A tryptophan on a helix near the target's C-terminus lay among leucine, valine and tyrosine side chains, forming a hydrophobic patch bordered by charged residues. The target was the 3-octaprenyl-4-hydroxybenzoate carboxy-lyase-like C-terminal domain-containing protein of Candidatus Rokubacteria bacterium.

Target sequence: MRGTGRDVALFKHLTRDLRLPVRDVHLLEAGGGAAFLAISLRRDHPGLPQRAMWAVWAYDPSWSKWVVVVDDDIDVRDYFQVLWAMSWHVQPARDVYINRDTAGVALDPSVSEDADSADRKTIPSSKIGVDATRKHKFPARSVPPKEDLERVDAHWGEYGLE

Starting minibinder, 93 residues: MDRRLLRVIKRLFGKPTTLREIAIHFLGNYSGLSAKQVEALARRLRRYSTAELKRRARLYYRRTKKYTRKGKGGIAHSNFASFLISVAILQRR

In silico complex, binder last:
Amino acid sequence: MRGTGRDVALFKHLTRDLRLPVRDVHLLEAGGGAAFLAISLRRDHPGLPQRAMWAVWAYDPSWSKWVVVVDDDIDVRDYFQVLWAMSWHVQPARDVYINRDTAGVALDPSVSEDADSADRKTIPSSKIGVDATRKHKFPARSVPPKEDLERVDAHWGEYGLE
Amino acid sequence: MDRRLLRVIKRLFGKPTTLREIAIHFLGNYSGLSAKQVEALARRLRRYSTAELKRRARLYYRRTKKYTRKGKGGIAHSNFASFLISVAILQRR
Repeated sequence: MRGTGRDVALFKHLTRDLRLPVRDVHLLEAGGGAAFLAISLRRDHPGLPQRAMWAVWAYDPSWSKWVVVVDDDIDVRDYFQVLWAMSWHVQPARDVYINRDTAGVALDPSVSEDADSADRKTIPSSKIGVDATRKHKFPARSVPPKEDLERVDAHWGEYGLE
Repeated sequence: MDRRLLRVIKRLFGKPTTLREIAIHFLGNYSGLSAKQVEALARRLRRYSTAELKRRARLYYRRTKKYTRKGKGGIAHSNFASFLISVAILQRR
């Protein structure tokens, strides 16, 4: 799995070197194991998501064009959970951070038509950080009642879905 | 349960079926959705073709079960609401 060694190195840096309450990190396969990082952490302080973003970018400026920080109850290897957190826990003007004029991810076509040229390292790129953690208490929700799901299962054939 | 919400549910699910009983129980007592939110969700789901809405309904229920098992109440609830309303729409087409 591409990104496995990078995941381990980032996790050790964030947790051991910086002592941040990071539960897990994952460089998503859709980002080539390099471009898109998800970080799950315990939000002990409102500034921790931002600290984690800047720590990652300082650690290796050629990785992690996207950094998305989620709460410690989110599985960073489940795209749906990460996207769900981004959809419902983010206000763009409040929770998005742009790091301009950075080194870029290798072979990133969004930089220019010549993104695969040898001169790519001299063309400035940028990074985006998304704080997808909960900033206030959200209403607690239990799972749907067992009896409702059992009744749906028992009547499945009535719904015309196959 | 809010009387406006019950009215919206009865309108969407039509006749008193087992599906409507489940919808009243879940949407009325557990989902946390307002009448306005149920109506908005129904409007969005109606935009899909019958074939696409069937595909989505199956996906919503699969996710409901997955995330129920994982203890992710927020995700499971929203997918279950989408499932119930999708089936209600399909049954009226």

All structures and effects on binding were computed, not measured. Each candidate was made from, and compared with, the best design so far, called the incumbent.

## Candidate 1: Ala57Arg/Arg58Ala

Ala57 and Arg58, in binder helix 4, both rested against target Leu161, and Arg58 also hydrogen-bonded to its backbone. Exchanging them was predicted to be strongly deleterious, and no reliable complex emerged. Crowding at position 57 or loss of the hydrogen bond could have been responsible.

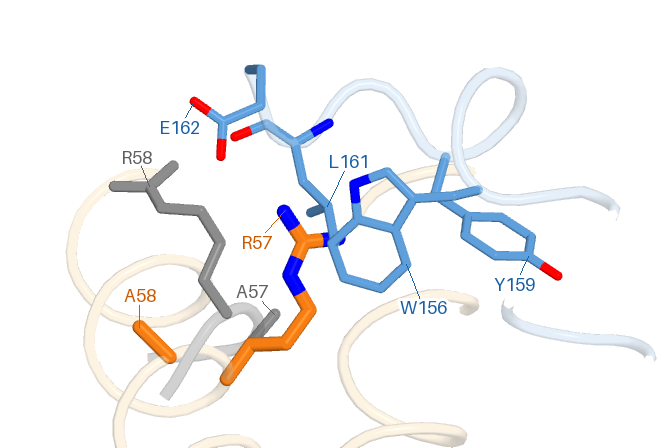
Ala57Arg/Arg58Ala overlaid on the incumbent's pose, with old side chains gray, new ones orange, and target Trp156, Tyr159, Leu161 and Glu162 blue. These views use one predicted model apiece and draw its polar contacts as dashes; a bond that most other predictions lack is treated as absent in the text.

## Candidate 2: Glu21Asp/Tyr67Lys

Binder Glu21, in helix 2, formed a salt bridge with target Arg151. Tyr67, in helix 4, hydrogen-bonded to target Asp78 and lay against Phe80 and Gln81. The candidate was far less likely to bind, by the model, and had no dependable pose. Aspartate may have been too short for the bridge, while lysine lacked tyrosine's flat packing surface.

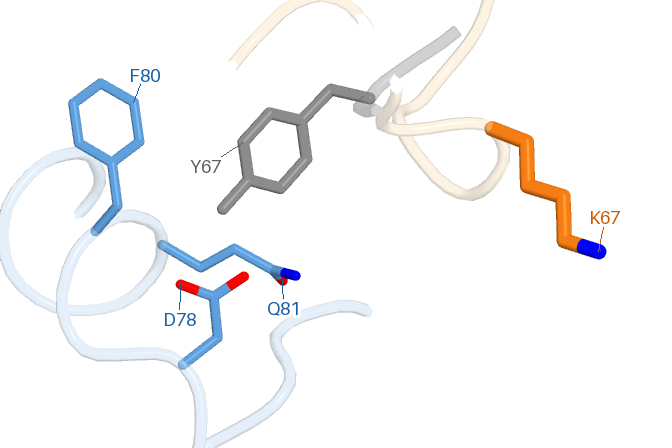
Tyr67Lys overlaid on the incumbent's pose beside target Asp78, Phe80 and Gln81.

## Candidate 3: Arg58Lys/Val87Ile

Binder Arg58 engaged target Leu161, while Val87, in helix 5, touched target Tyr159. These conservative substitutions were predicted to be neutral and were not kept. Lys58 preserved the backbone hydrogen bond and Ile87 additionally reached Leu161, but binder His25 and His77 lost some packing, perhaps offsetting the gain.

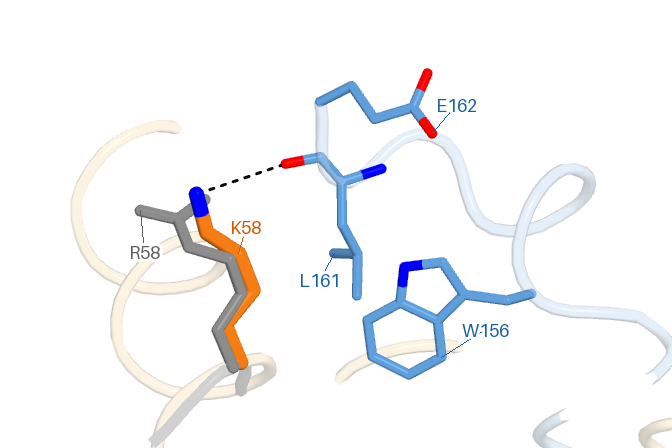
Arg58Lys with target Trp156, Leu161 and Glu162.

## Candidate 4: Glu21His/Tyr61Arg

Binder Glu21 paired with target Arg151. Tyr61, in helix 4, nestled against target Val152, Asp153 and Trp156, hydrogen-bonding to Asp153 and the Leu149 backbone. The modelled interaction became much weaker, and the binder could not be placed with confidence. Arginine probably suited this partly hydrophobic site poorly, although removing the charge at position 21 may also have mattered.

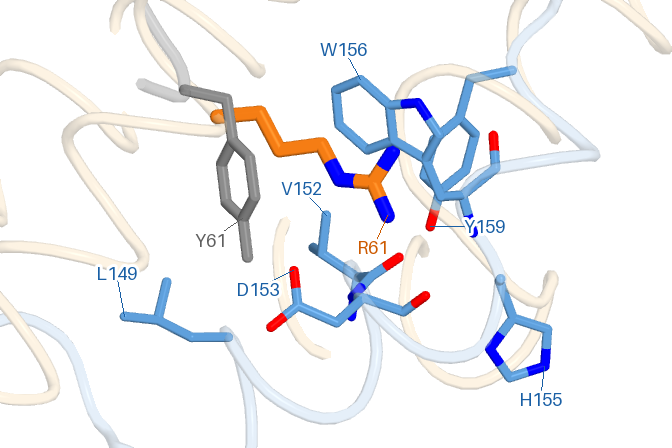
Tyr61Arg overlaid on the incumbent's pose among target Leu149, Val152, Asp153 and Trp156.

## Candidate 5: Thr18Val/His25Arg

In binder helix 2, Thr18 touched target His155, while His25 contacted target Pro145, Glu147 and Asp148, hydrogen-bonding to the last. The pair was predicted to be beneficial, and this candidate replaced the starting design as incumbent.

Val18 packed against both Arg151 and His155 of the target. Arg25 formed a salt bridge with Asp148, despite lying near the like charge of Arg151. Elsewhere, binder Lys54 gained a hydrogen bond to the target Gly160 backbone, while binder Ile22 and Phe26 lost some packing. Either the ion pair or the more hydrophobic residue at position 18 could have supplied the benefit.

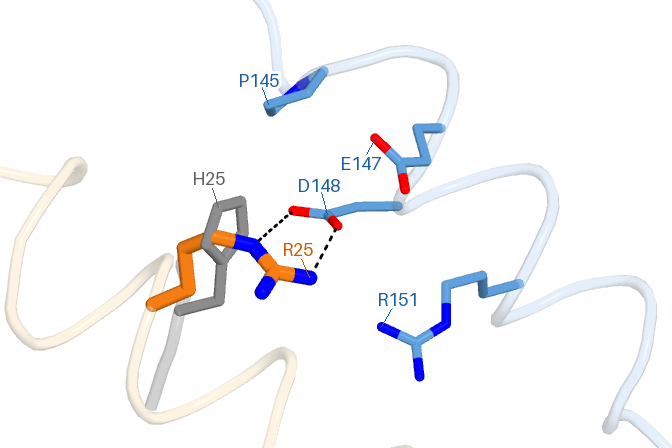
His25Arg with target Pro145, Glu147, Asp148 and Arg151.

## Candidate 6: Thr68Ser

Thr68, in binder helix 4, sat against target Val143 and Leu149. Removing its methyl group left the modelled interaction about the same, and the incumbent stood. Ser68 retained only the Val143 contact, and binder Ala76 and His77 lost contacts with target Pro144 and Ser142, respectively. These interactions apparently contributed little.

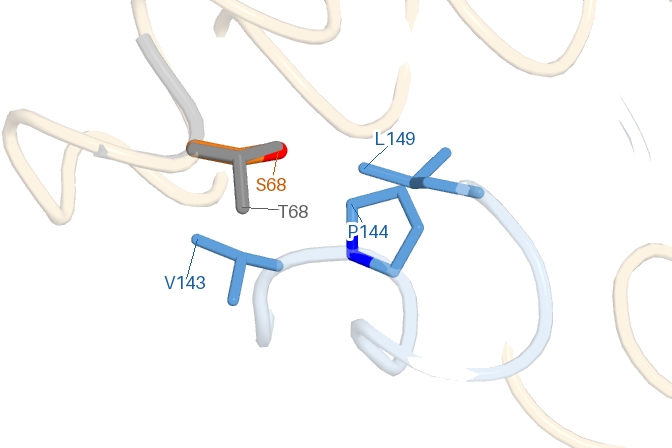
Thr68Ser with target Val143, Pro144 and Leu149.

## Candidate 7: Val18Asp/Gln91Arg

Binder Val18 lay against target Arg151 and His155, and Gln91, in helix 5, hydrogen-bonded to the target Glu158 backbone. The substitutions were predicted to be highly deleterious, leaving no credible bound arrangement. Even near an arginine, aspartate may have cost too much to strip of water at a packed position. The effect of Arg91 could not be separated from this.

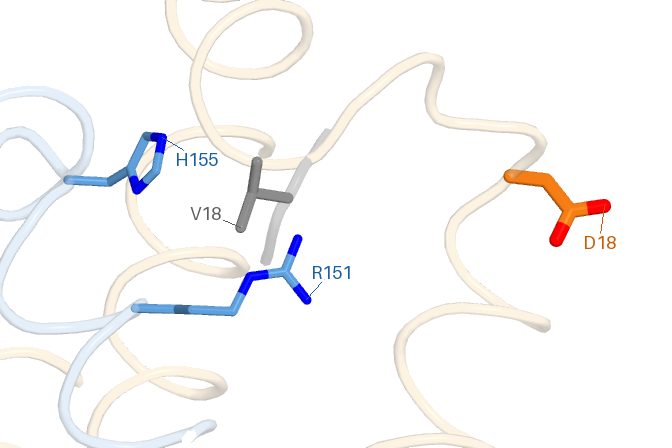
Val18Asp overlaid on the incumbent's pose beside target Arg151 and His155.

## Candidate 8: Lys65Glu/Leu90Met

Lys65, in binder helix 4, formed a salt bridge with target Asp153, whereas Leu90, in helix 5, only grazed target Leu161. By the model, binding became far less likely, with no reliable pose. Charge reversal was the likelier cause, since it would turn attraction to Asp153 into repulsion, but it was not tested alone.

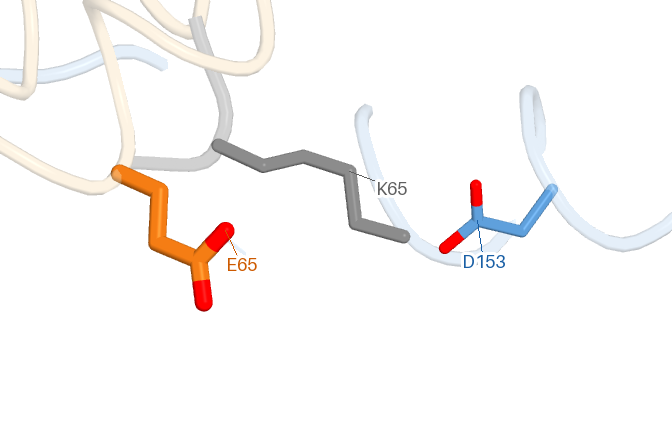
Lys65Glu overlaid on the incumbent's pose beside target Asp153.

## Candidate 9: Arg58Asn/Val87Trp

Binder Arg58 packed against and hydrogen-bonded to target Leu161, and Val87 met target Tyr159. The predicted effect was neutral, so neither substitution was retained. Asn58 kept the hydrogen bond but lost the packing. Trp87 touched both target residues and, along with binder Gln91, hydrogen-bonded to the Tyr159 backbone. Binder Phe83, however, lost contact with Tyr159, suggesting that the large ring traded one interaction for another.

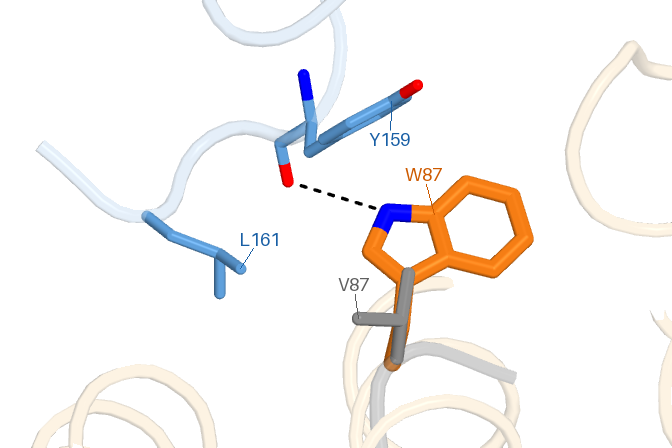
Val87Trp with target Tyr159 and Leu161.

## Candidate 10: Lys70Thr/Val87Phe

Lys70, in binder helix 4, made only glancing contact with target Asp78 and Gln81, while Val87 rested on target Tyr159. The modelled interaction weakened. Thr70 had no consistent target contact, and Phe87 still met Tyr159. Binder Tyr67, Lys72 and Phe83 each lost some packing, which may have outweighed gains such as a salt bridge between binder Lys66 and target Asp78. Bulk at position 87 was an unconvincing explanation by itself, since tryptophan had been tolerated.

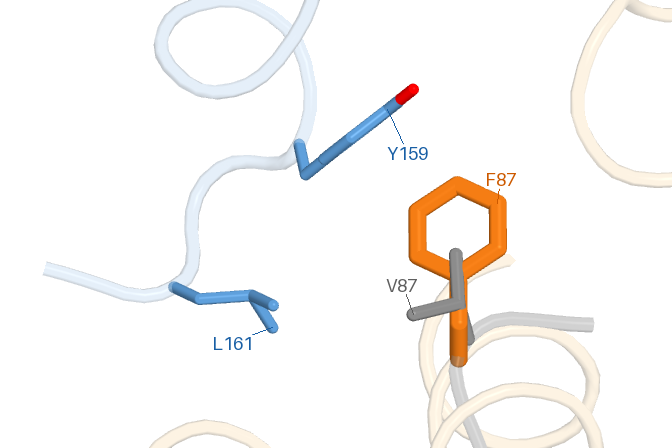
Val87Phe with target Tyr159 and Leu161.

## Candidate 11: Tyr67Lys/Ile75Tyr

Binder Tyr67 hydrogen-bonded to target Asp78 and shared target Phe80 and Gln81 with Ile75 of helix 5, which also touched target Trp84. Replacing both was predicted to be severely deleterious, and the complex was poorly defined. This second large loss involving Tyr67Lys cast suspicion on removing the ring, though Tyr75 might also have been too bulky.

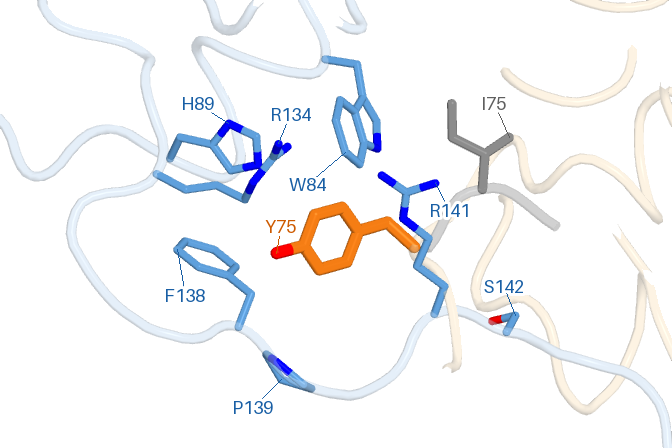
Ile75Tyr with surrounding target residues, including Trp84, Phe138 and Arg141.

## Candidate 12: Gly74Asp

Gly74, in binder helix 5, scarcely reached target Trp84 and Arg141. With aspartate there, the design was more likely to bind, by the model, and became the incumbent. Asp74 packed against both residues and formed a salt bridge with Arg141. The gain belonged to this substitution alone and probably came from placing a complementary charge where there had been no side chain.

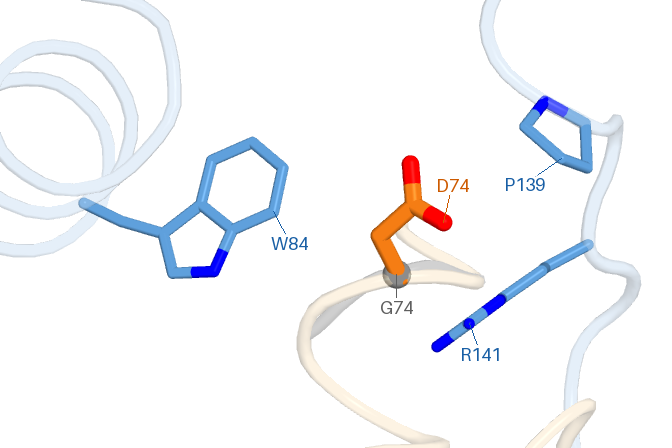
Gly74Asp with target Trp84, Pro139 and Arg141.

## Candidate 13: Tyr67Phe

Binder Tyr67 lay against target Asp78, Phe80 and Gln81, with a hydrogen bond to Asp78. Deleting just its hydroxyl was predicted to be deleterious. Phe67 still met Phe80 and Gln81 but lost all contact with Asp78, implying that the hydrogen bond added something that ring packing could not replace.

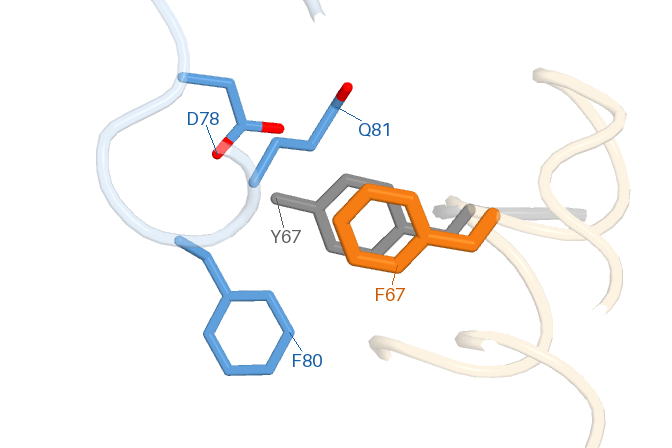
Tyr67Phe with target Asp78, Phe80 and Gln81.

## Candidate 14: Tyr48Phe/Ser78Phe

Neither Tyr48, in a binder loop, nor Ser78, in helix 5, touched the target consistently. The modelled interaction grew stronger, and both substitutions were carried forward. Phe78 packed against target Trp84, while Phe48 still had no steady partner. Binder Ala76 lost contact with target Pro144, and binder His77 lost its hydrogen bond to the target Ser142 backbone. The new aromatic contact was the most plausible source of the gain, although an indirect effect of Phe48 remained possible.

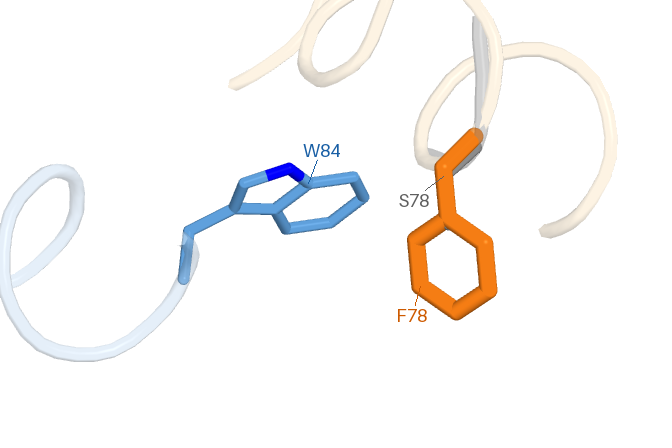
Ser78Phe with target Trp84.

## Candidate 15: Leu33Phe/Thr68Ser

Leu33, in a binder loop, brushed target Arg141, and binder Thr68 contacted target Val143 and Leu149. The combination was predicted to be neutral and was not adopted. Phe33 remained marginal to the interface, while Ser68 again gave up Leu149, consistent with a dispensable methyl group.

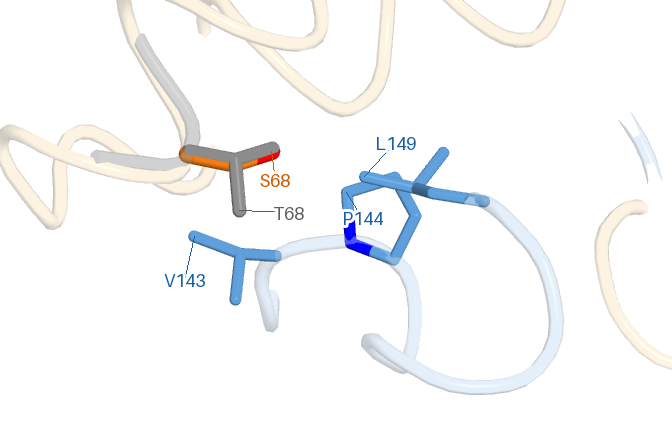
Thr68Ser beside target Val143, Pro144 and Leu149.

## The final design and the target's preferences

The best design was candidate 14, which carried Thr18Val/His25Arg/Tyr48Phe/Gly74Asp/Ser78Phe. By the model, it was far more likely to bind than the starting design, and its interface was predicted with confidence.

Final sequence: MDRRLLRVIKRLFGKPTVLREIAIRFLGNYSGLSAKQVEALARRLRRFSTAELKRRARLYYRRTKKYTRKGKGDIAHFNFASFLISVAILQRR

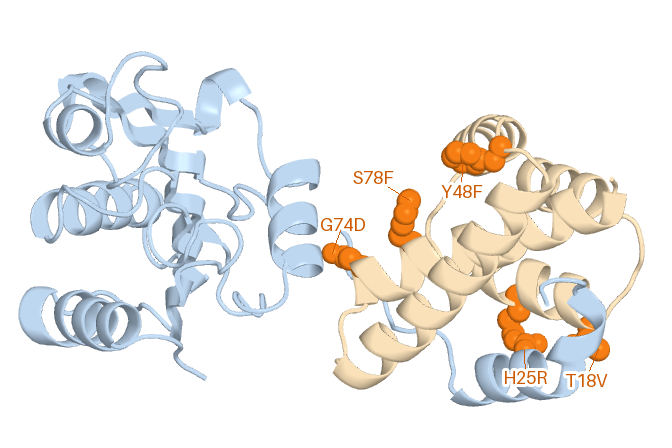
The final complex, with the target pale blue, the binder pale orange and the side chains that differ from the start as orange spheres.

The predictions favored a hydrophobic core in which binder Tyr61, Phe80 and Phe83 covered target Leu149, Val152, Trp156 and Tyr159. At a second patch, around target Phe80 and Trp84, they favored binder Ile75, an aromatic ring at position 78, and a tyrosine at 67 whose hydroxyl reached target Asp78. Around these patches, the preferred designs had a small hydrophobic residue at binder position 18 and complementary charges: binder Glu21, Arg25 and Lys65 faced target Arg151, Asp148 and Asp153, respectively. Binder Asp74 lay against target Arg141, although the final model showed packing there without the salt bridge.

Binder position 58 tolerated side chains that kept the hydrogen bond to the target Leu161 backbone, position 68 accepted serine, and candidates with larger residues at 87 brought no predicted gain. The predictions argued against removing the Tyr67 hydroxyl. On the less certain evidence of paired substitutions, they also disfavored basic residues in place of binder Tyr61 or Tyr67, acidic residues at 18 or 65, and exchanging Ala57 with Arg58.